User: The target is a bacterial cupin domain-containing protein: MSFENKYEVTSFNADINEFKVQAIFNDSYSKEIQILMPKGSMMQEHSAPAPIIVQVLKGEIDFIIDNKANNLKEFDCIRVKANIAHSLIAKDNSIIRLSLFKNDTFSRVCSVKIKQ

The starting nanobody, numbered sequentially like the target, is: QVQLVESGGGLVQAGGSLRLACIASGRTESIDTTAWFRQAPGKEREFVAAITGIIEGMYYGESVKGRFTISRDNAKNTVYLQMNRLKPEDTAVYFCAASEEYVVNVDNPEGFKFWGQGTQVTVSS

In silico complex, binder last:
């Protein structure tokens, strides 16, 4: 979704009938994603190439890093550095906001200088 | 609508490296999830790695974690698989697969609609 207006209003509220992933905002600096997780669903272990913040808007999840479960309830959030592997298990029907931060100035600068 | 062509396969000695490319053409803007699977003779197809579009998640099979890296170059419509510290057990035909939607179970081949024809990777001891 291209952001052509001065502002945009929306909501991260939805019925939780099935596992669903949707980008709500996607611009040059960040991506904001809604994840719907029915109770008992999970996301397999993966990593993102950029830093993320995961916040529980409704429900409860276990956020797992290095085999350690971090139980996150409504309003709780976790910030994760790029390339750190993690998985998620929904303990209850959950709505999750995932913020992915595209602008990693340090990484870009280091990549250019280190290449040579 | 979407065509996938793998390249970069070949013969390499154990401990070596190869970089596979999955080049997409056609309606490439519709692709969300791209994955690599492999199949050795007499074995079942095995999940290798996947990269998703919306979440930008990178997924790895247990046998390749730490050795293989998946990445994407959207400008070239290409997904790469960098394979380091190759072992004879990595010998297989490697297939690129893609889906227009986010794939929840990336290790399930049934979630992928488009498939390449495969590229052979042979790792000699």
């Amino acid at each position: 979704m291209s952001f052509e207006n001065k502002y945009e209003v929306t909501s991260f509220n939805a019925d939780i009938n099935e596992f669903k992933v949707q980008a709500i905002f996607n611009d040059s600096y960040s991506k904001e994603i809604q994840i719907l997780m029915p109770k008992g669903s999970m996301m397999q272990e993966h990593s993102a190439p950029a830093p993320i913040i995961v916040q529980v808007l409704k429900g409860e999840i276990d956020f797992i890093i290095d085999n350690k479960a971090n139980n996150l309830k409504e309003f709780d959030c976790i910030r994760v550095k790029a390339n750190i592997a993690h998985s998620l298990i929904a303990k209850d029907n959950s709505i999750i906001r995932l913020s992915l931060f595209k602008n990693d100035t340090f990484s870009r600068v280091c990549s250019v200088k280190i290449k040579q | 609508q979407v065509q996938l062509v793998e390249s970069g396969g070949g013969l390499v000695q154990a401990g070596g490296s190869l970089r596979l490319a999955c080049i997409a053409s056609g309606r490439t803007e519709s692709i969300d999830t791209t994955a690599w699977f492999r199949q050795a003779p007499g074995k079942e197809r095995e999940f290798v790695a996947a990269i998703t579009g919306i979440i930008e998640g990178m997924y790895y099979g247990e046998s390749v974690k730490g050795r293989f890296t998946i990445s994407r170059d959207n400008a070239k419509n290409t997904v790469y698989l960098q394979m380091n510290r190759l072992k004879p057990e990595d010998t297989a035909v490697y297939f690129c697969a893609a889906s227009e939607e986010y794939v929840v179970n990336v290790d399930n081949p049934e979630g992928f609609k488009f498939w390449g024809q495969g590229t052979q990777v042979t790792v000699s001891s």

Expert: Every structure and effect described here is a computed prediction, not a measurement.

User: Binder Y59 rests against target Q44 and H46. True or false: Y59->M would boost affinity.

Expert: True, predicted affinity goes up, and this variant becomes the incumbent. M59 keeps only target H46, while binder I55 trades target V21 and I35 for H46. A flexible side chain may let the loop settle differently.

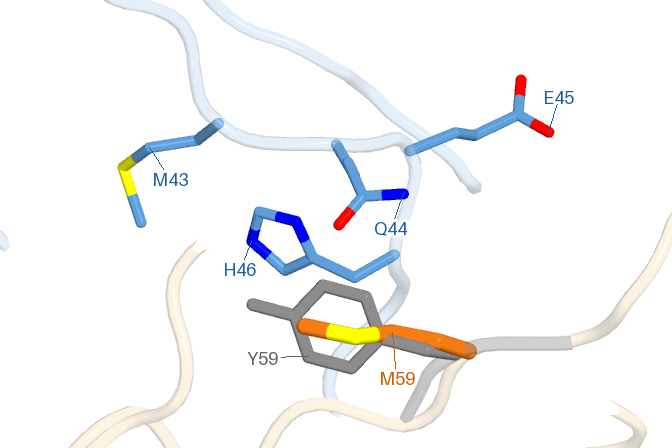
Y59->M beside target M43 to H46, with the old side chain gray, the new one orange and target residues blue. In every panel, a dashed line is a polar contact in that particular model; the text counts only contacts that most of the models share.

User: Binder I54 touches target V21 and Q22, and binder D107 hydrogen-bonds to target Q44. Does I54->V + D107->K enhance binding?

Expert: No, it reduces predicted binding. V54 adds target A23 and I33, but K107 finds no steady partner, and a backbone bond to target Q44 passes from binder V106 to V104. Disturbed bonding around Q44 may be the cost.

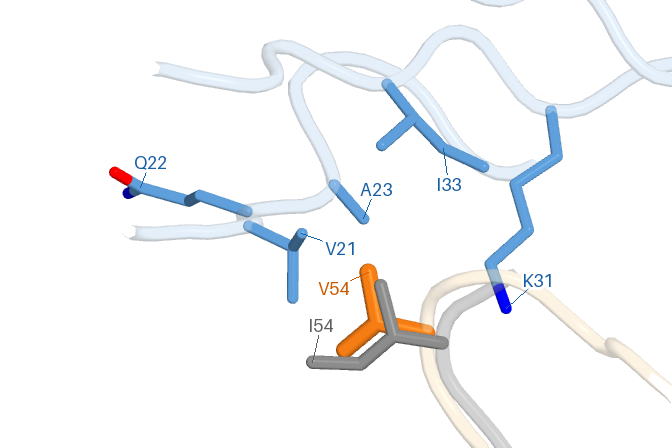
I54->V near target V21, Q22, A23, K31 and I33.

User: Binder G53 bonds to target K31 through its backbone, E56 pairs with target K31 and touches L100, and V104 meets target F19. Would G53->R + E56->D + V104->Q make the complex more or less stable?

Expert: More stable in the prediction, so all three carry forward. Those contacts persist, and Q104 adds a hydrogen bond to the backbone of target M42. Valine's side chain cannot do that, which may explain the gain, though no substitution is isolated.

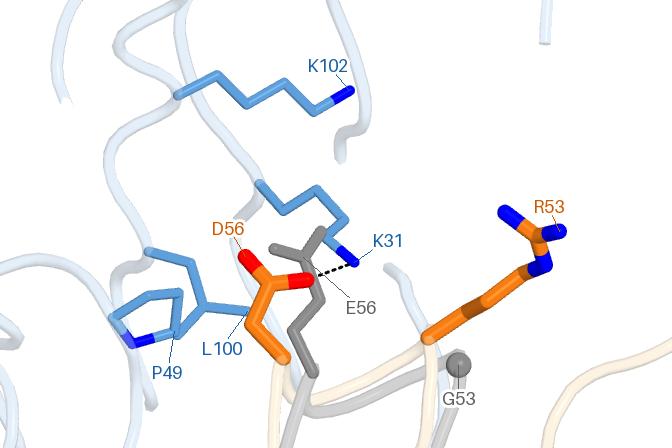
E56->D + G53->R near target K31, P49, L100 and K102.

User: Binder G57 grazes target H46 and S47, and N105 grazes target Q44. Which binds more strongly, G57->R + N105->Y or the incumbent?

Expert: The incumbent, by a wide predicted margin. The variant cannot be placed reliably, so its contacts are unknown. Arginine may not fit where glycine sits.

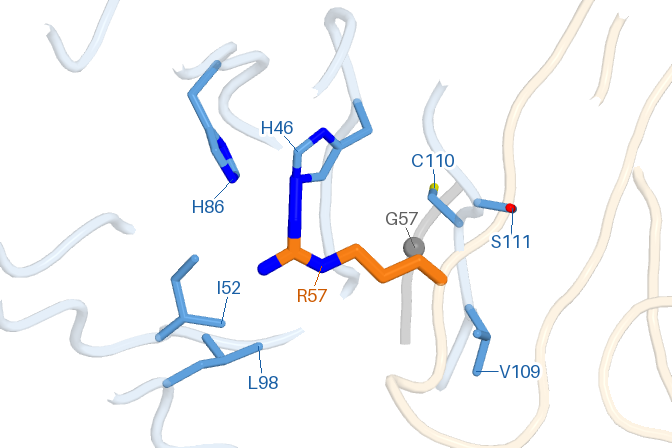
G57->R with target residues including H46, I52, H86 and L98.

User: Binder M59 touches target H46, and Y102 lies against target F19 and V21. True or false: M59->Y + Y102->F would boost affinity.

Expert: True, computed affinity rises, making this the incumbent. Y59 spans target Q44, E45 and H46, and F102 keeps both nonpolar partners. Binder I54, I55 and D56 gain target A23, I33 and P49, respectively. Since methionine beats tyrosine in the starting design, the benefit may come from shedding the hydroxyl at 102, or from changed surroundings at 59.

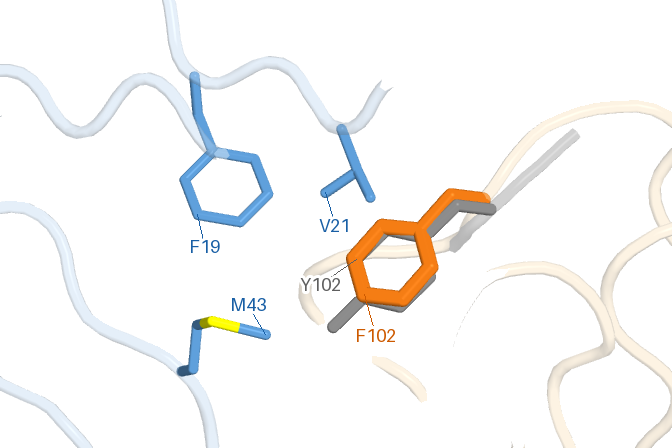
Y102->F beside target F19, V21 and M43.

User: Binder I54 now covers target V21, Q22 and A23, and the V106 backbone bonds to target Q44. Does I54->Y + V106->L enhance binding?

Expert: No, predicted binding falls sharply, and no trustworthy arrangement emerges. Both side chains grow, so crowding is plausible.

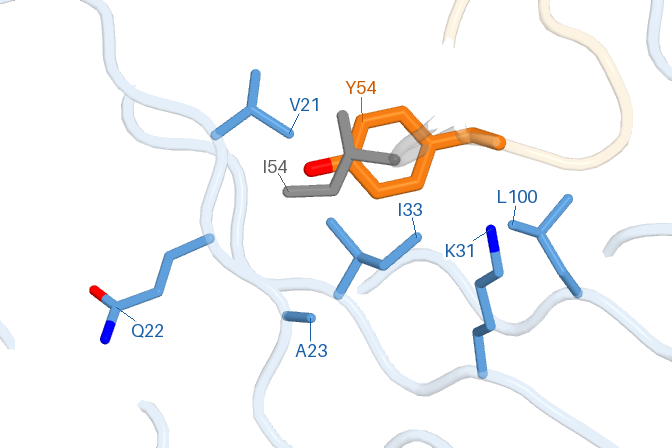
I54->Y laid onto the earlier pose, near target V21, A23, K31 and I33.

User: Binder D56 forms a salt bridge with target K31 and touches P49, while Y59 lines target Q44 to H46. Would D56->V + Y59->H make the complex more or less stable?

Expert: Much less stable, as modelled, with no dependable placement. Valine cannot pair with lysine's charge, a likely cost, though histidine may contribute too.

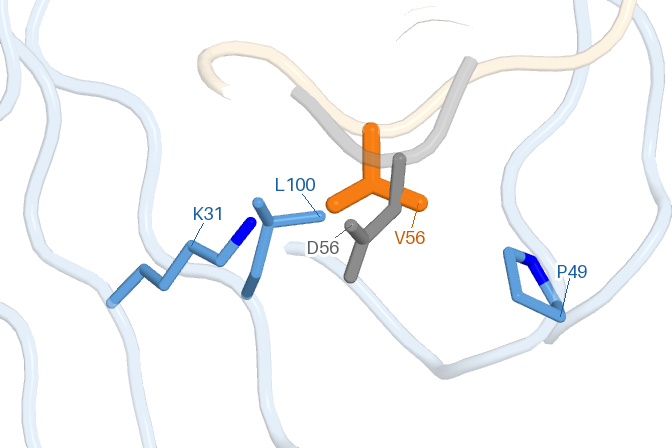
D56->V laid onto the earlier pose, near target K31, P49 and L100.

User: Binder M58 contacts target S47, A48 and P49, whereas binder P109 and G111 have no steady partners. How does M58->L + P109->I + G111->A rank against the incumbent?

Expert: They look equivalent in the prediction, so the incumbent stays. L58 retains target P49 and a backbone-to-backbone bond with S47, which may be what matters here. Some contacts elsewhere lapse without evident cost, including binder D107's bond to target Q44.

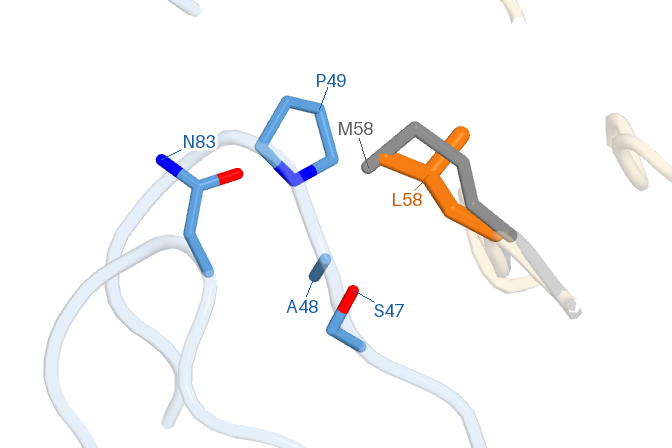
M58->L beside target S47, A48, P49 and N83.

User: Binder I54 sits on target V21 to A23, Y59 sits on target Q44 to H46, and V106 bonds to target Q44. True or false: I54->V + Y59->L + V106->P would boost affinity.

Expert: False; expected affinity drops steeply, and the binder shifts. V54 keeps its contacts, L59 loses target H46, and P106 only brushes target Q44. Proline lacks a backbone NH and constrains the loop, which could explain the lost hydrogen bond, but the three effects cannot be separated.

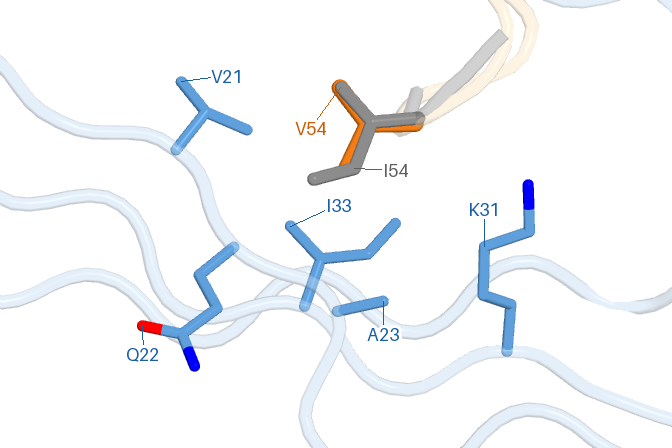
I54->V among target V21, Q22, A23, K31 and I33.

User: Binder D56 pairs with target K31, F102 and Q104 share target F19, and Q104 bonds to target M42. Does D56->E + F102->Y + Q104->V enhance binding?

Expert: No, it reduces modelled binding. The salt bridge and F19 contacts survive, but the M42 bond disappears, again suggesting that it helps. This variant is the starting design plus G53->R, so arginine alone does not reproduce the incumbent's advantage.

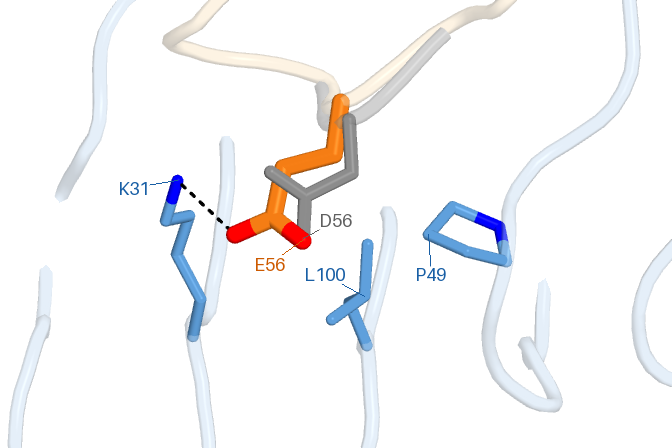
D56->E near target K31, P49 and L100.

User: Binder G57 skims target H46 and S47, Y59 lines target Q44 to H46, and F102 meets target F19 and V21. Would G57->R + Y59->F + F102->L make the complex more or less stable?

Expert: Far less stable by prediction, with no credible placement. Both variants with R57 fare this way, hinting at limited room there, though losing the ring at 102 could also matter.

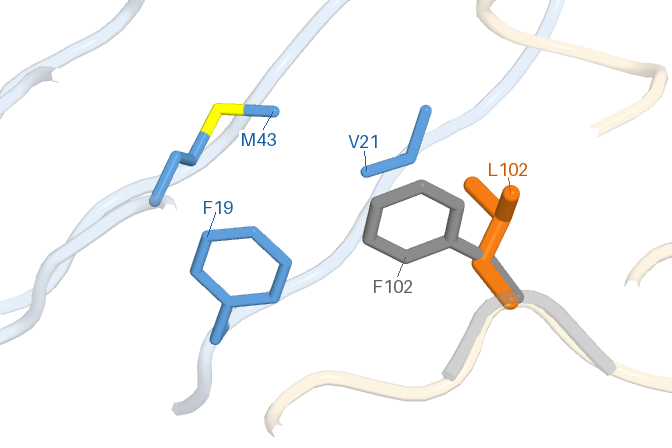
F102->L laid onto the earlier pose, beside target F19, V21 and M43.

User: Binder M58 lies along target S47 to P49, and binder G111 makes no lasting contact. Which binds more strongly, M58->L + G111->A or the incumbent?

Expert: Neither; predicted binding is about equal, and the incumbent remains. L58 loses target A48 but still touches S47 and P49 and keeps the backbone bond. Leucine seems an adequate nonpolar stand-in for methionine.

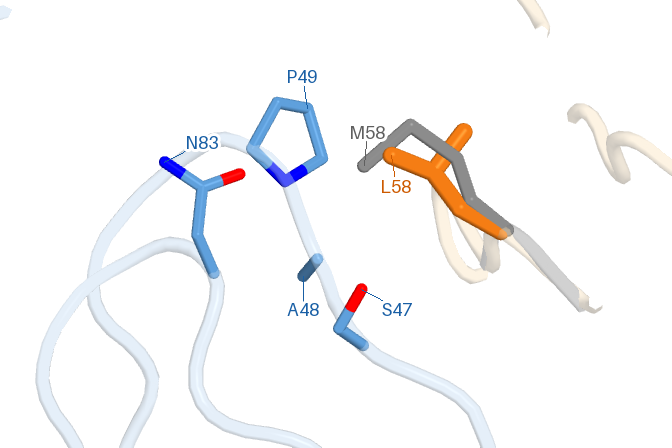
M58->L near target S47, A48, P49 and N83.

User: Binder Y59 contacts target Q44, E45 and H46. True or false: Y59->F would boost affinity.

Expert: False; computed affinity stays level, and tyrosine is retained. F59 keeps target Q44 and H46 while losing E45, so the hydroxyl appears dispensable. That points to the other two substitutions as the likelier trouble in G57->R + Y59->F + F102->L.

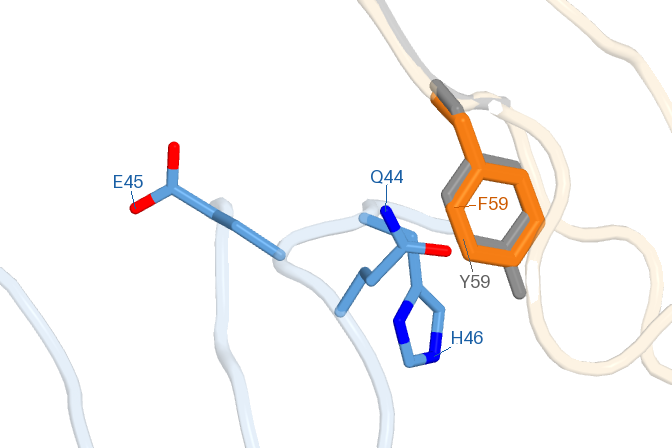
Y59->F beside target Q44, E45 and H46.

User: Binder G57 lightly touches target H46 and S47, and Q104 engages target F19 and M42. Does G57->L + Q104->F enhance binding?

Expert: No, it greatly reduces predicted binding and leaves the binder's position uncertain. Leucine may crowd the glycine site, and phenylalanine's side chain cannot hydrogen-bond to target M42. Either could be responsible.

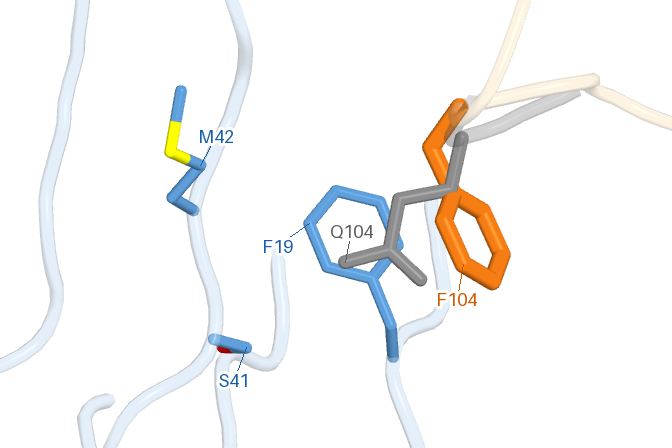
Q104->F near target F19, S41 and M42.

User: Binder I54 covers target V21 to A23, M58 covers target S47 to P49, and Q104 reaches target F19 and M42. Would I54->Q + M58->N + Q104->F make the complex more or less stable?

Expert: It is expected to be far less stable, and no reliable structure results. Two nonpolar side chains turn polar while a hydrogen-bonding one turns nonpolar, so several mismatches may combine.

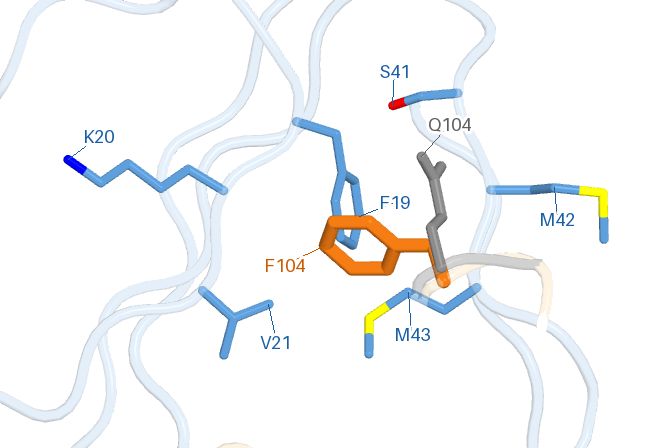
Q104->F laid onto the earlier pose, near target F19 to V21 and S41 to M43.

User: The binder's R53 backbone bonds to target K31, Y59 rests on target Q44 to H46, and N105 grazes target Q44. How does R53->I + Y59->D + N105->S rank against the incumbent?

Expert: The incumbent is predicted to bind much more strongly. I53 and S105 preserve the old contacts, but D59 scarcely reaches its three neighbours. Lost packing and a negative charge near target E45 are the likeliest causes.

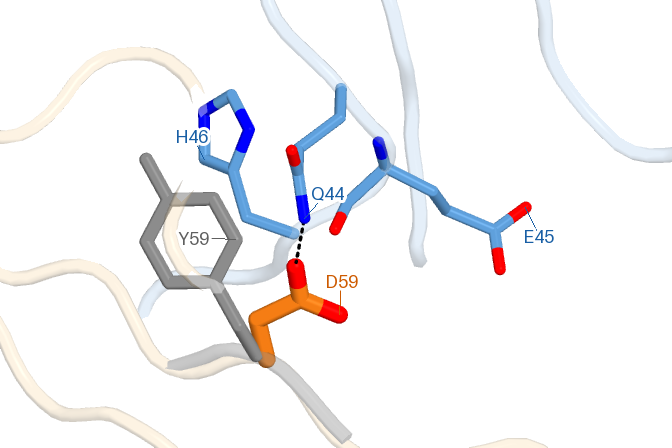
Y59->D beside target Q44, E45 and H46.

User: Binder D56, Q104 and D107 make polar links to target K31, M42 and Q44, respectively. True or false: D56->F + Q104->Y + D107->N would boost affinity.

Expert: False; modelled affinity plunges, with no convincing placement. As with D56->V, the charge that pairs with target K31 is gone, though the other substitutions may share the blame.

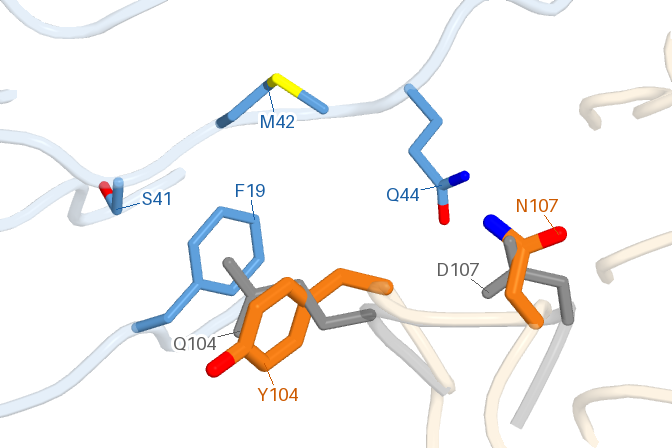
Q104->Y + D107->N near target F19, S41, M42 and Q44.

User: Binder I54 nestles against target V21, Q22 and A23, and its backbone bonds to target K31. Does I54->Q alone enhance binding?

Expert: No, predicted binding is far weaker. Q54 holds no steady contact, and the binder moves on the target. This substitution is isolated, and it suggests that a polar amide poorly suits this largely nonpolar patch of strand.

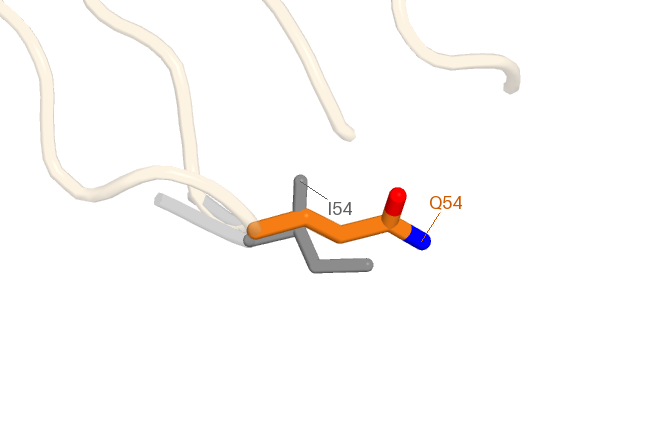
I54->Q with the old binder laid onto the new pose and no target residue close enough to be drawn.

User: Which design comes out best overall?

Expert: The incumbent, carrying G53->R + E56->D + Y102->F + V104->Q, is predicted to bind far better than the start, with a confidently modelled interface: QVQLVESGGGLVQAGGSLRLACIASGRTESIDTTAWFRQAPGKEREFVAAITRIIDGMYYGESVKGRFTISRDNAKNTVYLQMNRLKPEDTAVYFCAASEEFVQNVDNPEGFKFWGQGTQVTVSS

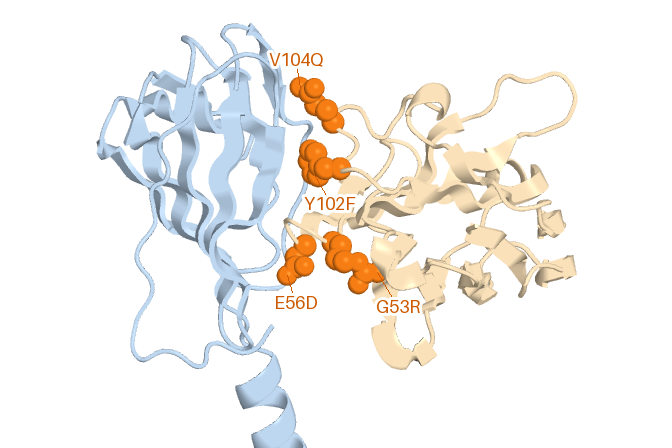
The whole final complex, with the target pale blue, the binder pale orange and side chains that differ from the start as orange spheres.

User: What does this target want from a binder?

Expert: In CDR2, the predictions favor isoleucine at 54 against target V21 to A23, an acidic residue at 56 for target K31, methionine or leucine at 58 by target P49, and tyrosine or phenylalanine at 59 along target Q44 to H46. Methionine also serves at 59 in the starting background.

In CDR3, they favor phenylalanine at 102 on target F19 and V21, glutamine at 104 for the target's M42 backbone, and a backbone at 106 free to bond to target Q44. Binder I55 adds nonpolar packing and framework K65 pairs with target E45, though neither is varied.

The predictions argue most directly against glutamine at 54. On the evidence of combined substitutions only, they also discourage replacing G57, removing the charge at 56, and placing aspartate at 59, an aromatic ring at 54 or 104, or proline at 106.